Nanobody substitutions against ribosomal protein uL24

The target is large ribosomal subunit protein uL24 from Caulobacter vibrioides.

Target sequence: MAAKIKKGDRVVVLAGKDKGKQGSVLQVLPKDNRVVVEGVNMVSRHTKPTQADPQGGIKNKEAALHVSNVAVVDSNGKPTRVGFKIEGDKKVRVAKTTGEVING

Starting nanobody, numbered sequentially rather than by an antibody scheme: QVQLQESGGGLVQAGGSLRLSCAASGTIYKIAIMGWYRQAPGKEREFVATIPSDGTTYYADSVKGRFTISRDNAKNTVYLQMNSLKPEDTAVYYCAVWVLLEPGRLNYSLYWGQGTQVTVSS

Predicted structure:
Amino acid sequence: MAAKIKKGDRVVVLAGKDKGKQGSVLQVLPKDNRVVVEGVNMVSRHTKPTQADPQGGIKNKEAALHVSNVAVVDSNGKPTRVGFKIEGDKKVRVAKTTGEVING
Amino acid sequence: QVQLQESGGGLVQAGGSLRLSCAASGTIYKIAIMGWYRQAPGKEREFVATIPSDGTTYYADSVKGRFTISRDNAKNTVYLQMNSLKPEDTAVYYCAVWVLLEPGRLNYSLYWGQGTQVTVSS
């Protein structure tokens, strides 16, 4: 089955503390059914000083969240299910709400 | 291709109000999402509010009940009404728009405004 959510997709968070936030998918973790979304699920991490970052300190970064908690957004900004269609010789993802091709 | 003009920032005492505006112009098929982000000194830019074209609103928890986002699709303009301002709201506020340049494809282009300073004194 072709992947429904890919790096670069714009998604909206459906539940939890970040419900309603939208961001781009930075990374897909398919073994865990999780994604990392820009600006979503921010956590603070203590980092120790290094030559590349001699100050170290508290850094904010995105933690992964389960794919069931996000949806791709369509051109109206609404959450959509992902379908597939054939475009030429290729199977492409489409937003089921509007029929638009997702990030071709 | 797309330009954003922000206005409405300034200095205000705690408990006060400000209204930010951001107008988008240029070659645009559709503005799917408009929003506001902010960046305080020494911190990363953070989400404040977004409003898709259907008018559904989304807010960061820190601003819920105090800020109201709205948009005027005819003017391609987004607004942020900020009430009950606190010193921790002090930041540069950035307008952001996700634009589609052609129909039939979800290939968003993100544009940022130059930012407008909001300073809330105690």

All structures and binding effects described here are computed, not measured.

Round 1. A32L+G104N changes the binder's CDR1, where A32 rests against target S75, and its CDR3, where G104 shares a backbone hydrogen bond with target V101. The pair is predicted to impair binding. The variant has no reliable docked structure; either larger side chain may crowd the interface. The starting nanobody remains the working design.

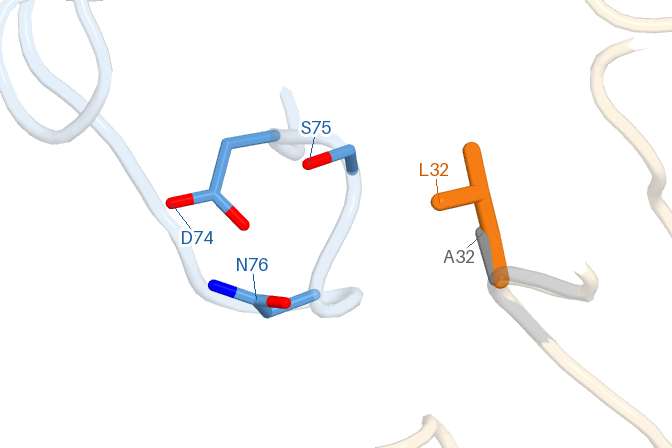
A32L near target D74, S75 and N76, overlaid on the earlier pose, with the old side chain gray, the new one orange and target residues blue. Only one of the repeated predictions is pictured each time, with dashes for its possible hydrogen bonds; the text follows the consensus of the predictions, so the two can differ.

Round 2. T50Q+D54G alters CDR2, where T50 only grazes target G20 and D54 forms a salt bridge with target K78. This variant is predicted to bind much more tightly and becomes the working design. Q50 lies against target Q22 and hydrogen-bonds to its backbone, while G54 makes a backbone hydrogen bond with target N76. Binder S53 gains a bond to the target's S75 backbone, and binder Y58 one to target D18. Glutamine's reach and glycine's flexibility may together seat the loop well enough to outweigh the lost salt bridge.

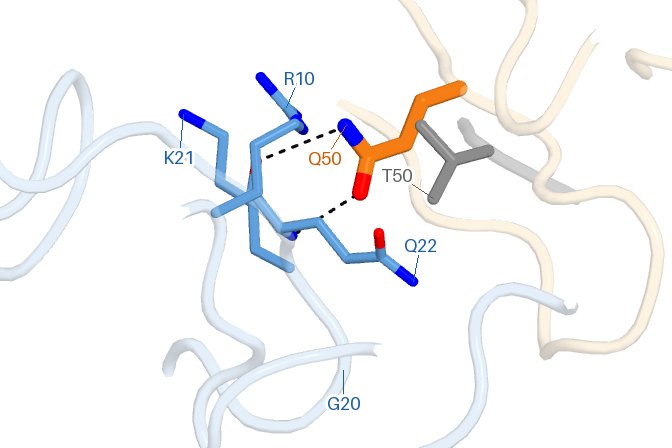
T50Q beside target R10, G20, K21 and Q22.

Round 3. Y58L+R105N replaces a CDR2 tyrosine that hydrogen-bonds to target D18 and lies along D18, G20 and K21, and a CDR3 arginine paired with target E87. The substitutions are predicted to impair binding severely and are dropped. No dependable pose emerges. Leucine lacks the hydroxyl and asparagine the charge, so both polar anchors are probably lost.

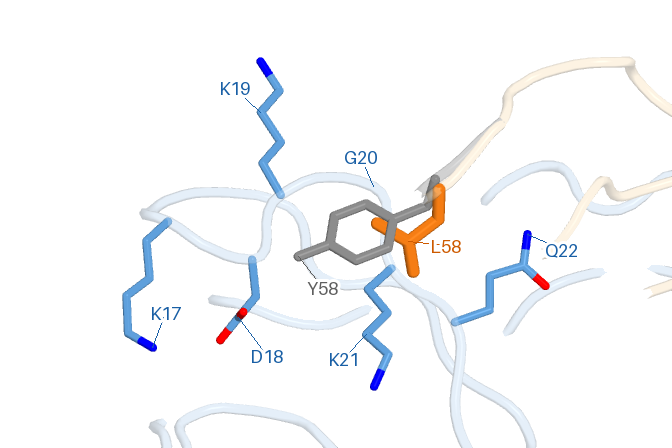
Y58L overlaid on the earlier pose, near target D18, G20 and K21.

Round 4. Y58E+N107H changes the same tyrosine and CDR3's N107, which touches target N103 and bonds to the target's G104 backbone. The variant is predicted to bind far more weakly and is set aside. H107 hydrogen-bonds to target N103, but E58 retains only the K21 contact, and binder F47 loses its own contact with K21. A carboxylate near acidic D18 is a plausible cause, though histidine may contribute.

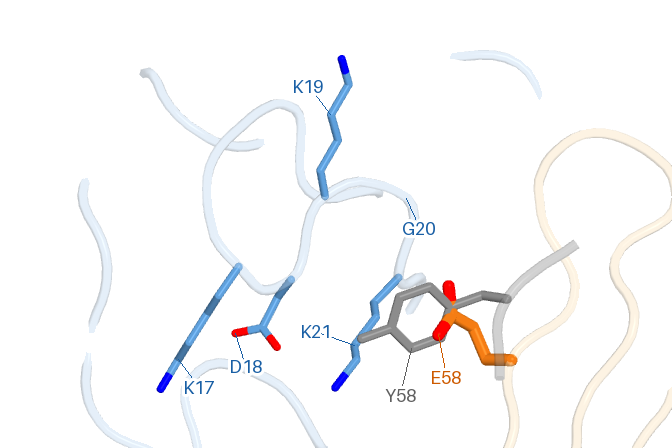
Y58E with target D18, G20 and K21.

Round 5. R105F alone replaces the CDR3 arginine that forms the salt bridge with target E87. It is predicted to impair binding greatly, so R105 stays. The complex cannot be modelled with confidence, which suggests that a neutral ring is a poor substitute for a long cation facing glutamate.

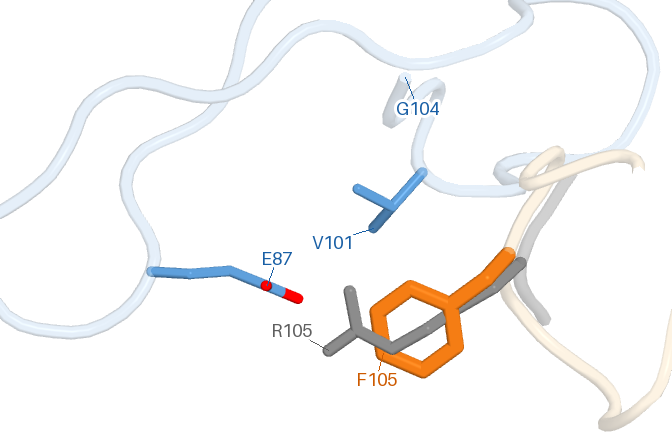
R105F near target E87, V101 and G104.

Round 6. Q50M+Y108F removes polar groups from Q50, which bonds to the target's Q22 backbone, and CDR3's Y108, which lies against target R10. Predicted binding is essentially unchanged, and the working design stays as it is. M50 and F108 still touch Q22 and R10, respectively. Several hydrogen bonds disappear, but binder A32 gains contact with target S75, and binder I33 and P52 with target G77. Similar shapes and added packing may offset the polar losses.

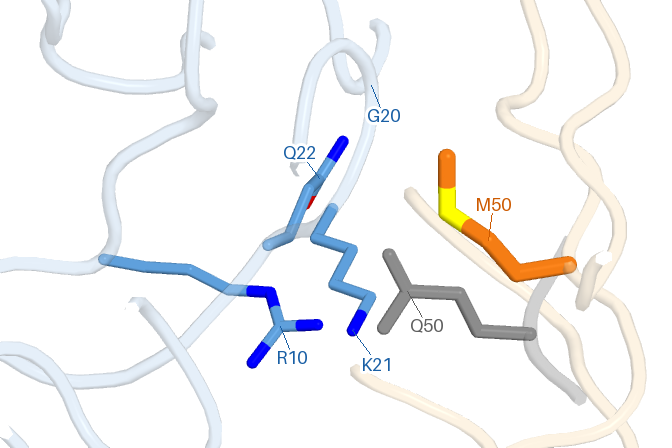
Q50M with target R10, G20, K21 and Q22.

Round 7. G54L adds a side chain where CDR2 makes its backbone hydrogen bond with target N76. The result is predicted to bind much more weakly, and glycine is kept. No trustworthy pose is found. Leucine may be too bulky for this close approach, or may resist the backbone shape that glycine allows.

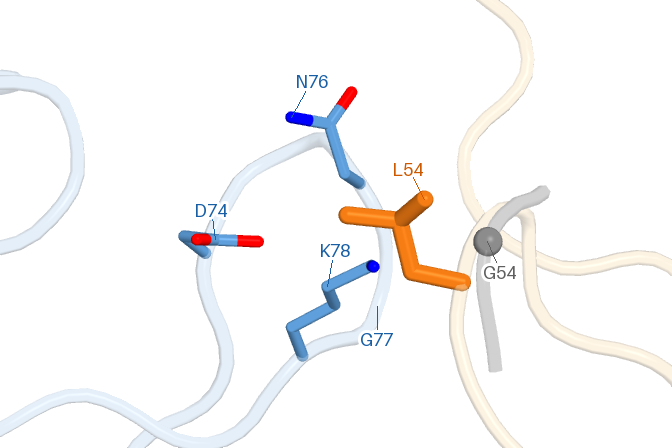
G54L overlaid on the earlier pose, beside target N76, G77 and K78.

Round 8. A32P+P52L changes two marginal contacts: A32 in CDR1 now only brushes target S75, and P52 in CDR2 skims target Q22 and G77. The pair is predicted to improve binding and joins the working design. P32 sits against S75, and L52 reaches target V12, Q22 and G77. Binder I33 gains target V73, and Q50 adds a bond to the target's G20 backbone. Leucine probably fills spare room, while proline may steady CDR1.

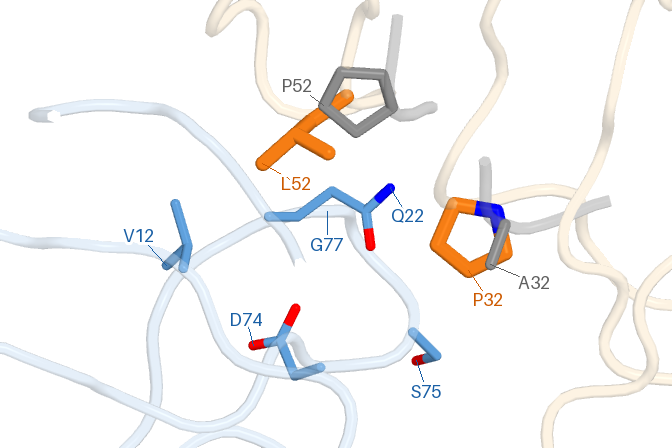
A32P+P52L among target V12, Q22, S75 and G77.

Round 9. I33L+Y58F makes conservative changes to CDR1's I33, which touches target Q22 and V73, and to Y58, the partner of target D18. The variant is predicted to bind far more weakly and is discarded. L33 trades V73 for target R10, F58 touches only target G20, and binder L52 loses target V12 and G77. Both the missing hydroxyl and the altered branching could unsettle the fit.

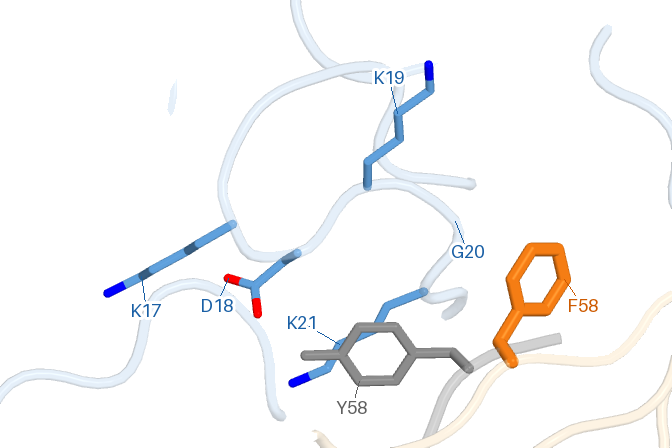
Y58F beside target D18, G20 and K21.

Round 10. L100R replaces a CDR3 leucine resting on target S75. This substitution is predicted to impair binding sharply and is not kept. Its pose is too uncertain to interpret. Although target E100 is nearby, the position may favor compact nonpolar packing over a long charged chain.

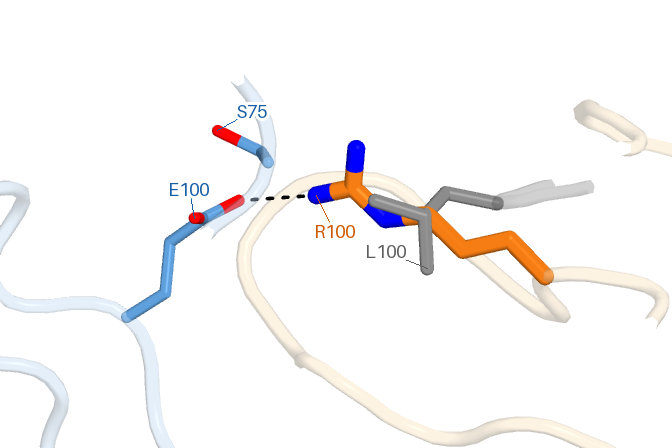
L100R near target S75 and E100.

Round 11. I33Y+Q50I changes two neighbors of target Q22: I33 also touches target V73, and Q50 bonds to the target backbone at G20 and Q22. The pair is predicted to bind much more weakly, leaving the working design intact. No credible pose results. Tyrosine may be too large and branched isoleucine may fit poorly. Lost hydrogen bonding is a doubtful explanation by itself, since the M50 variant was tolerated.

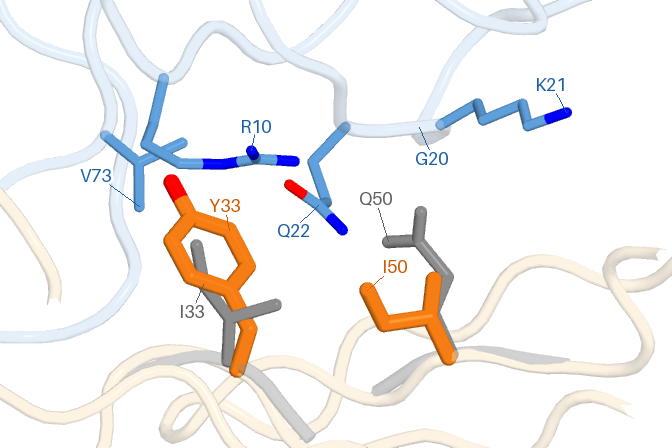
I33Y+Q50I overlaid on the earlier pose, near target G20, Q22 and V73.

Round 12. K30D+L100K alters two binder residues that touch target S75; K30, in CDR1, also hydrogen-bonds to target N76. Together they are predicted to impair binding heavily, and neither is retained. The docking is unreliable. K100 repeats the positive charge tried in round 10, while the short D30 probably cannot reproduce lysine's contacts.

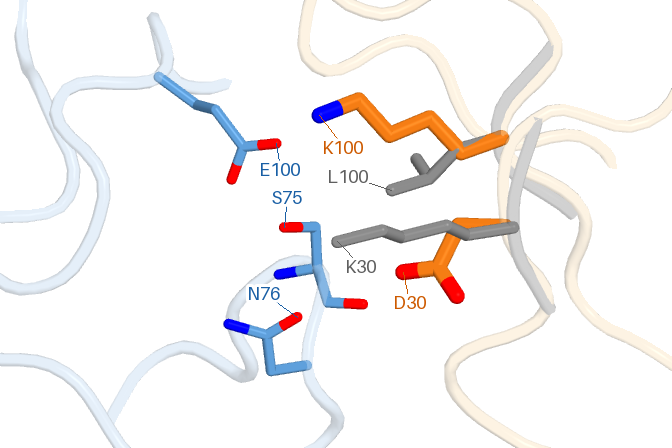
K30D+L100K overlaid on the earlier pose, beside target S75, N76 and E100.

Round 13. Y108E replaces the CDR3 ring that lies on target R10 and now bonds to the target backbone at V73 and D74. The variant is predicted to bind far more weakly, so tyrosine stays. E108 forms a salt bridge with R10 and hydrogen bonds with target S24 and N103, but binder I33, Q50 and L52 each lose a contact. The ring's packing appears more valuable than charge pairing, consistent with the tolerated F108 variant.

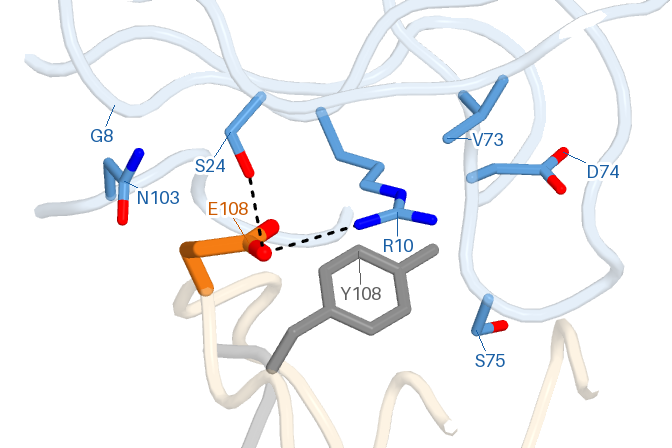
Y108E among target R10, S24, V73, D74 and N103.

Round 14. N107R lengthens a CDR3 residue that hydrogen-bonds to the target backbone at N103 and G104. It is predicted to improve binding and is carried into the working design. R107 keeps only the G104 bond, so the contacts do not explain the gain.

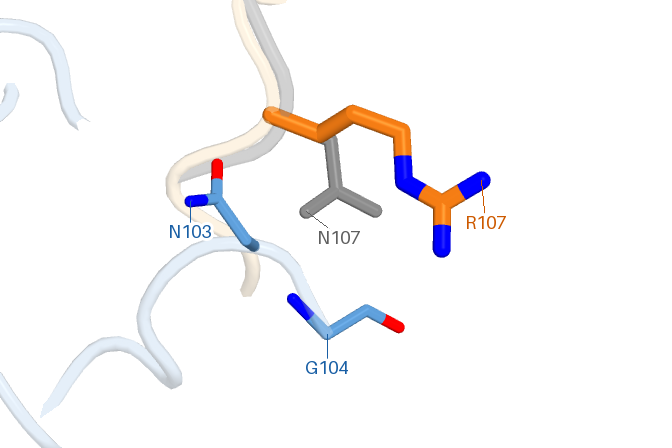
N107R beside target N103 and G104.

Round 15. P32A+R107N restores two starting residues, removing the proline on target S75 and the arginine bonded to target G104. This variant is predicted to bind much more weakly and is dropped. It has no convincing pose, although it differs from the round 8 design only by A32. Proline therefore seems important, at least when binder L52 is present.

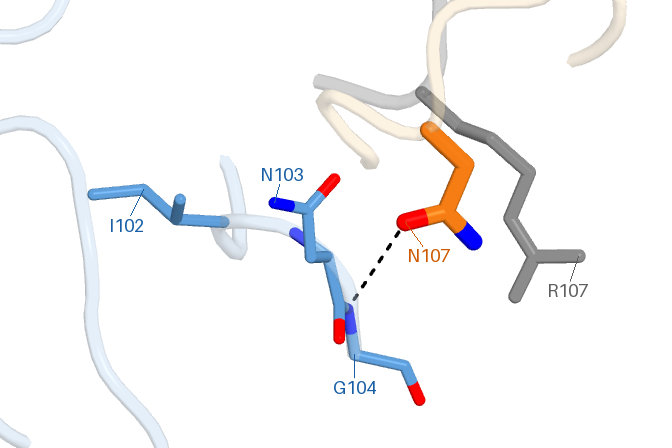
R107N near target I102, N103 and G104.

Round 16. P32R+W98L replaces the same proline and CDR3's W98, which lies against target R10. The pair is predicted to impair binding markedly and is set aside. R32 hydrogen-bonds to target Q22 and the S75 backbone, and L98 still touches R10. However, binder K30 loses target S75 and N76, and binder I33 loses R10. Arginine may displace CDR1, and leucine offers R10 less surface than tryptophan.

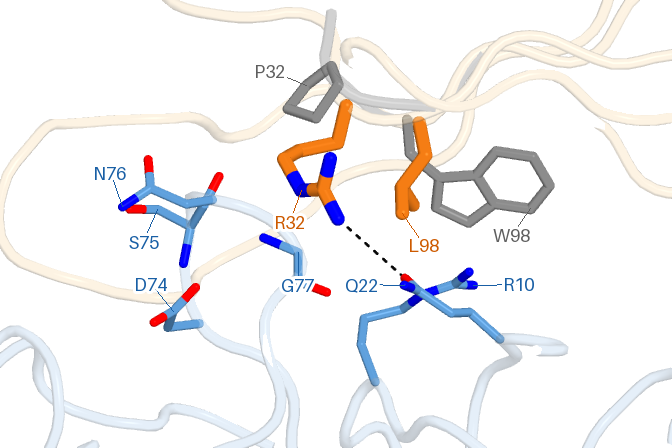
P32R+W98L near target R10, Q22, S75 and N76, with the earlier binder overlaid on the new pose.

Round 17. K30H+P32Y puts rings at two CDR1 positions touching target S75, with K30 also bonded to target N76. The variant is predicted to bind far more weakly and is not adopted. Its placement is uncertain. Tyrosine may overfill the space beside S75, and histidine lacks lysine's reach.

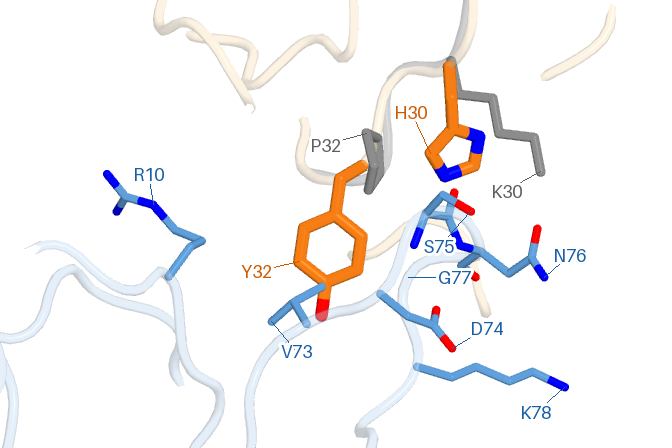
K30H+P32Y overlaid on the earlier pose, near target D74, S75 and N76.

Round 18. Y58E+R105K changes the tyrosine on target D18, G20 and K21 and the arginine paired with target E87. The combination is predicted to impair binding, and the working design stands. E58 again touches only K21, while K105 forms no salt bridge and merely grazes target E100, V101 and G104. Positive charge alone apparently does not preserve the E87 pairing, though either substitution could account for the decline.

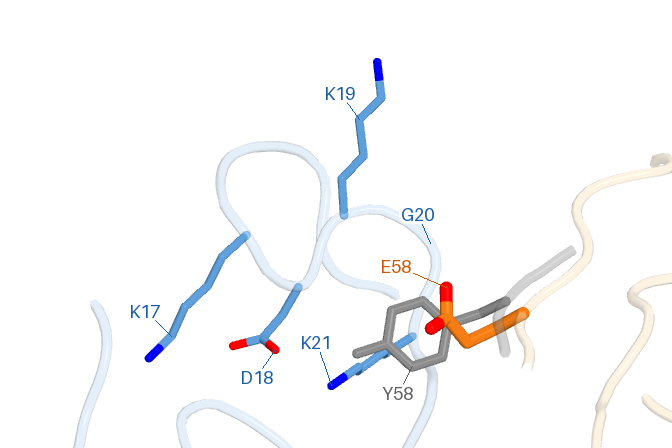
Y58E beside target D18, G20 and K21.

The best design is that of round 14, carrying A32P+T50Q+P52L+D54G+N107R. It has a confidently modelled interface and is predicted to bind much more tightly than the starting nanobody.

Final sequence: QVQLQESGGGLVQAGGSLRLSCAASGTIYKIPIMGWYRQAPGKEREFVAQILSGGTTYYADSVKGRFTISRDNAKNTVYLQMNSLKPEDTAVYYCAVWVLLEPGRLRYSLYWGQGTQVTVSS

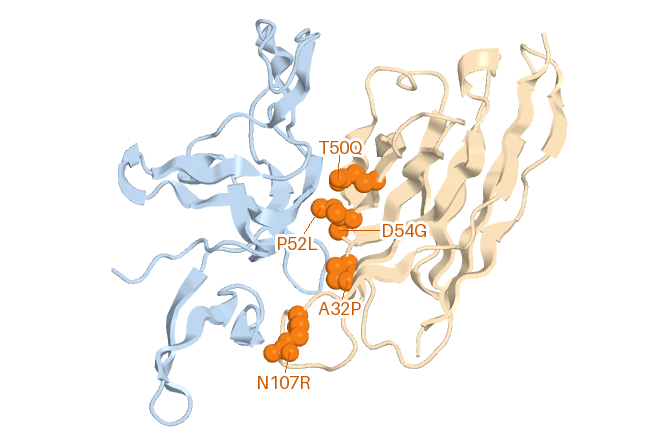
The whole final complex, with the target pale blue, the binder pale orange and side chains that differ from the start as orange spheres.

The predictions favor a close fit around the target's D74–K78 loop, using binder K30, P32 and L100 against S75 and G54 against the backbone. Binder I33 and L52 supply aliphatic packing near target V73 and V12. Binder position 50 suits a long, unbranched side chain against target Q22, preferably the glutamine carried here, although methionine is tolerated alongside F108.

Target R10 appears to want aromatic partners, binder W98 and Y108, and target D18 the hydroxyl of binder Y58, although W98 and Y58 are never changed alone. At the target's C-terminal end, binder G104 and L106 make backbone hydrogen bonds, R105 pairs with target E87, and arginine is favored at binder 107.

The predictions argue against leucine at binder 54, positive charge at 100, glutamate in place of either interface tyrosine, and replacing P32 or R105. A new salt bridge or hydrogen bond is no sure gain when the surrounding packing is lost.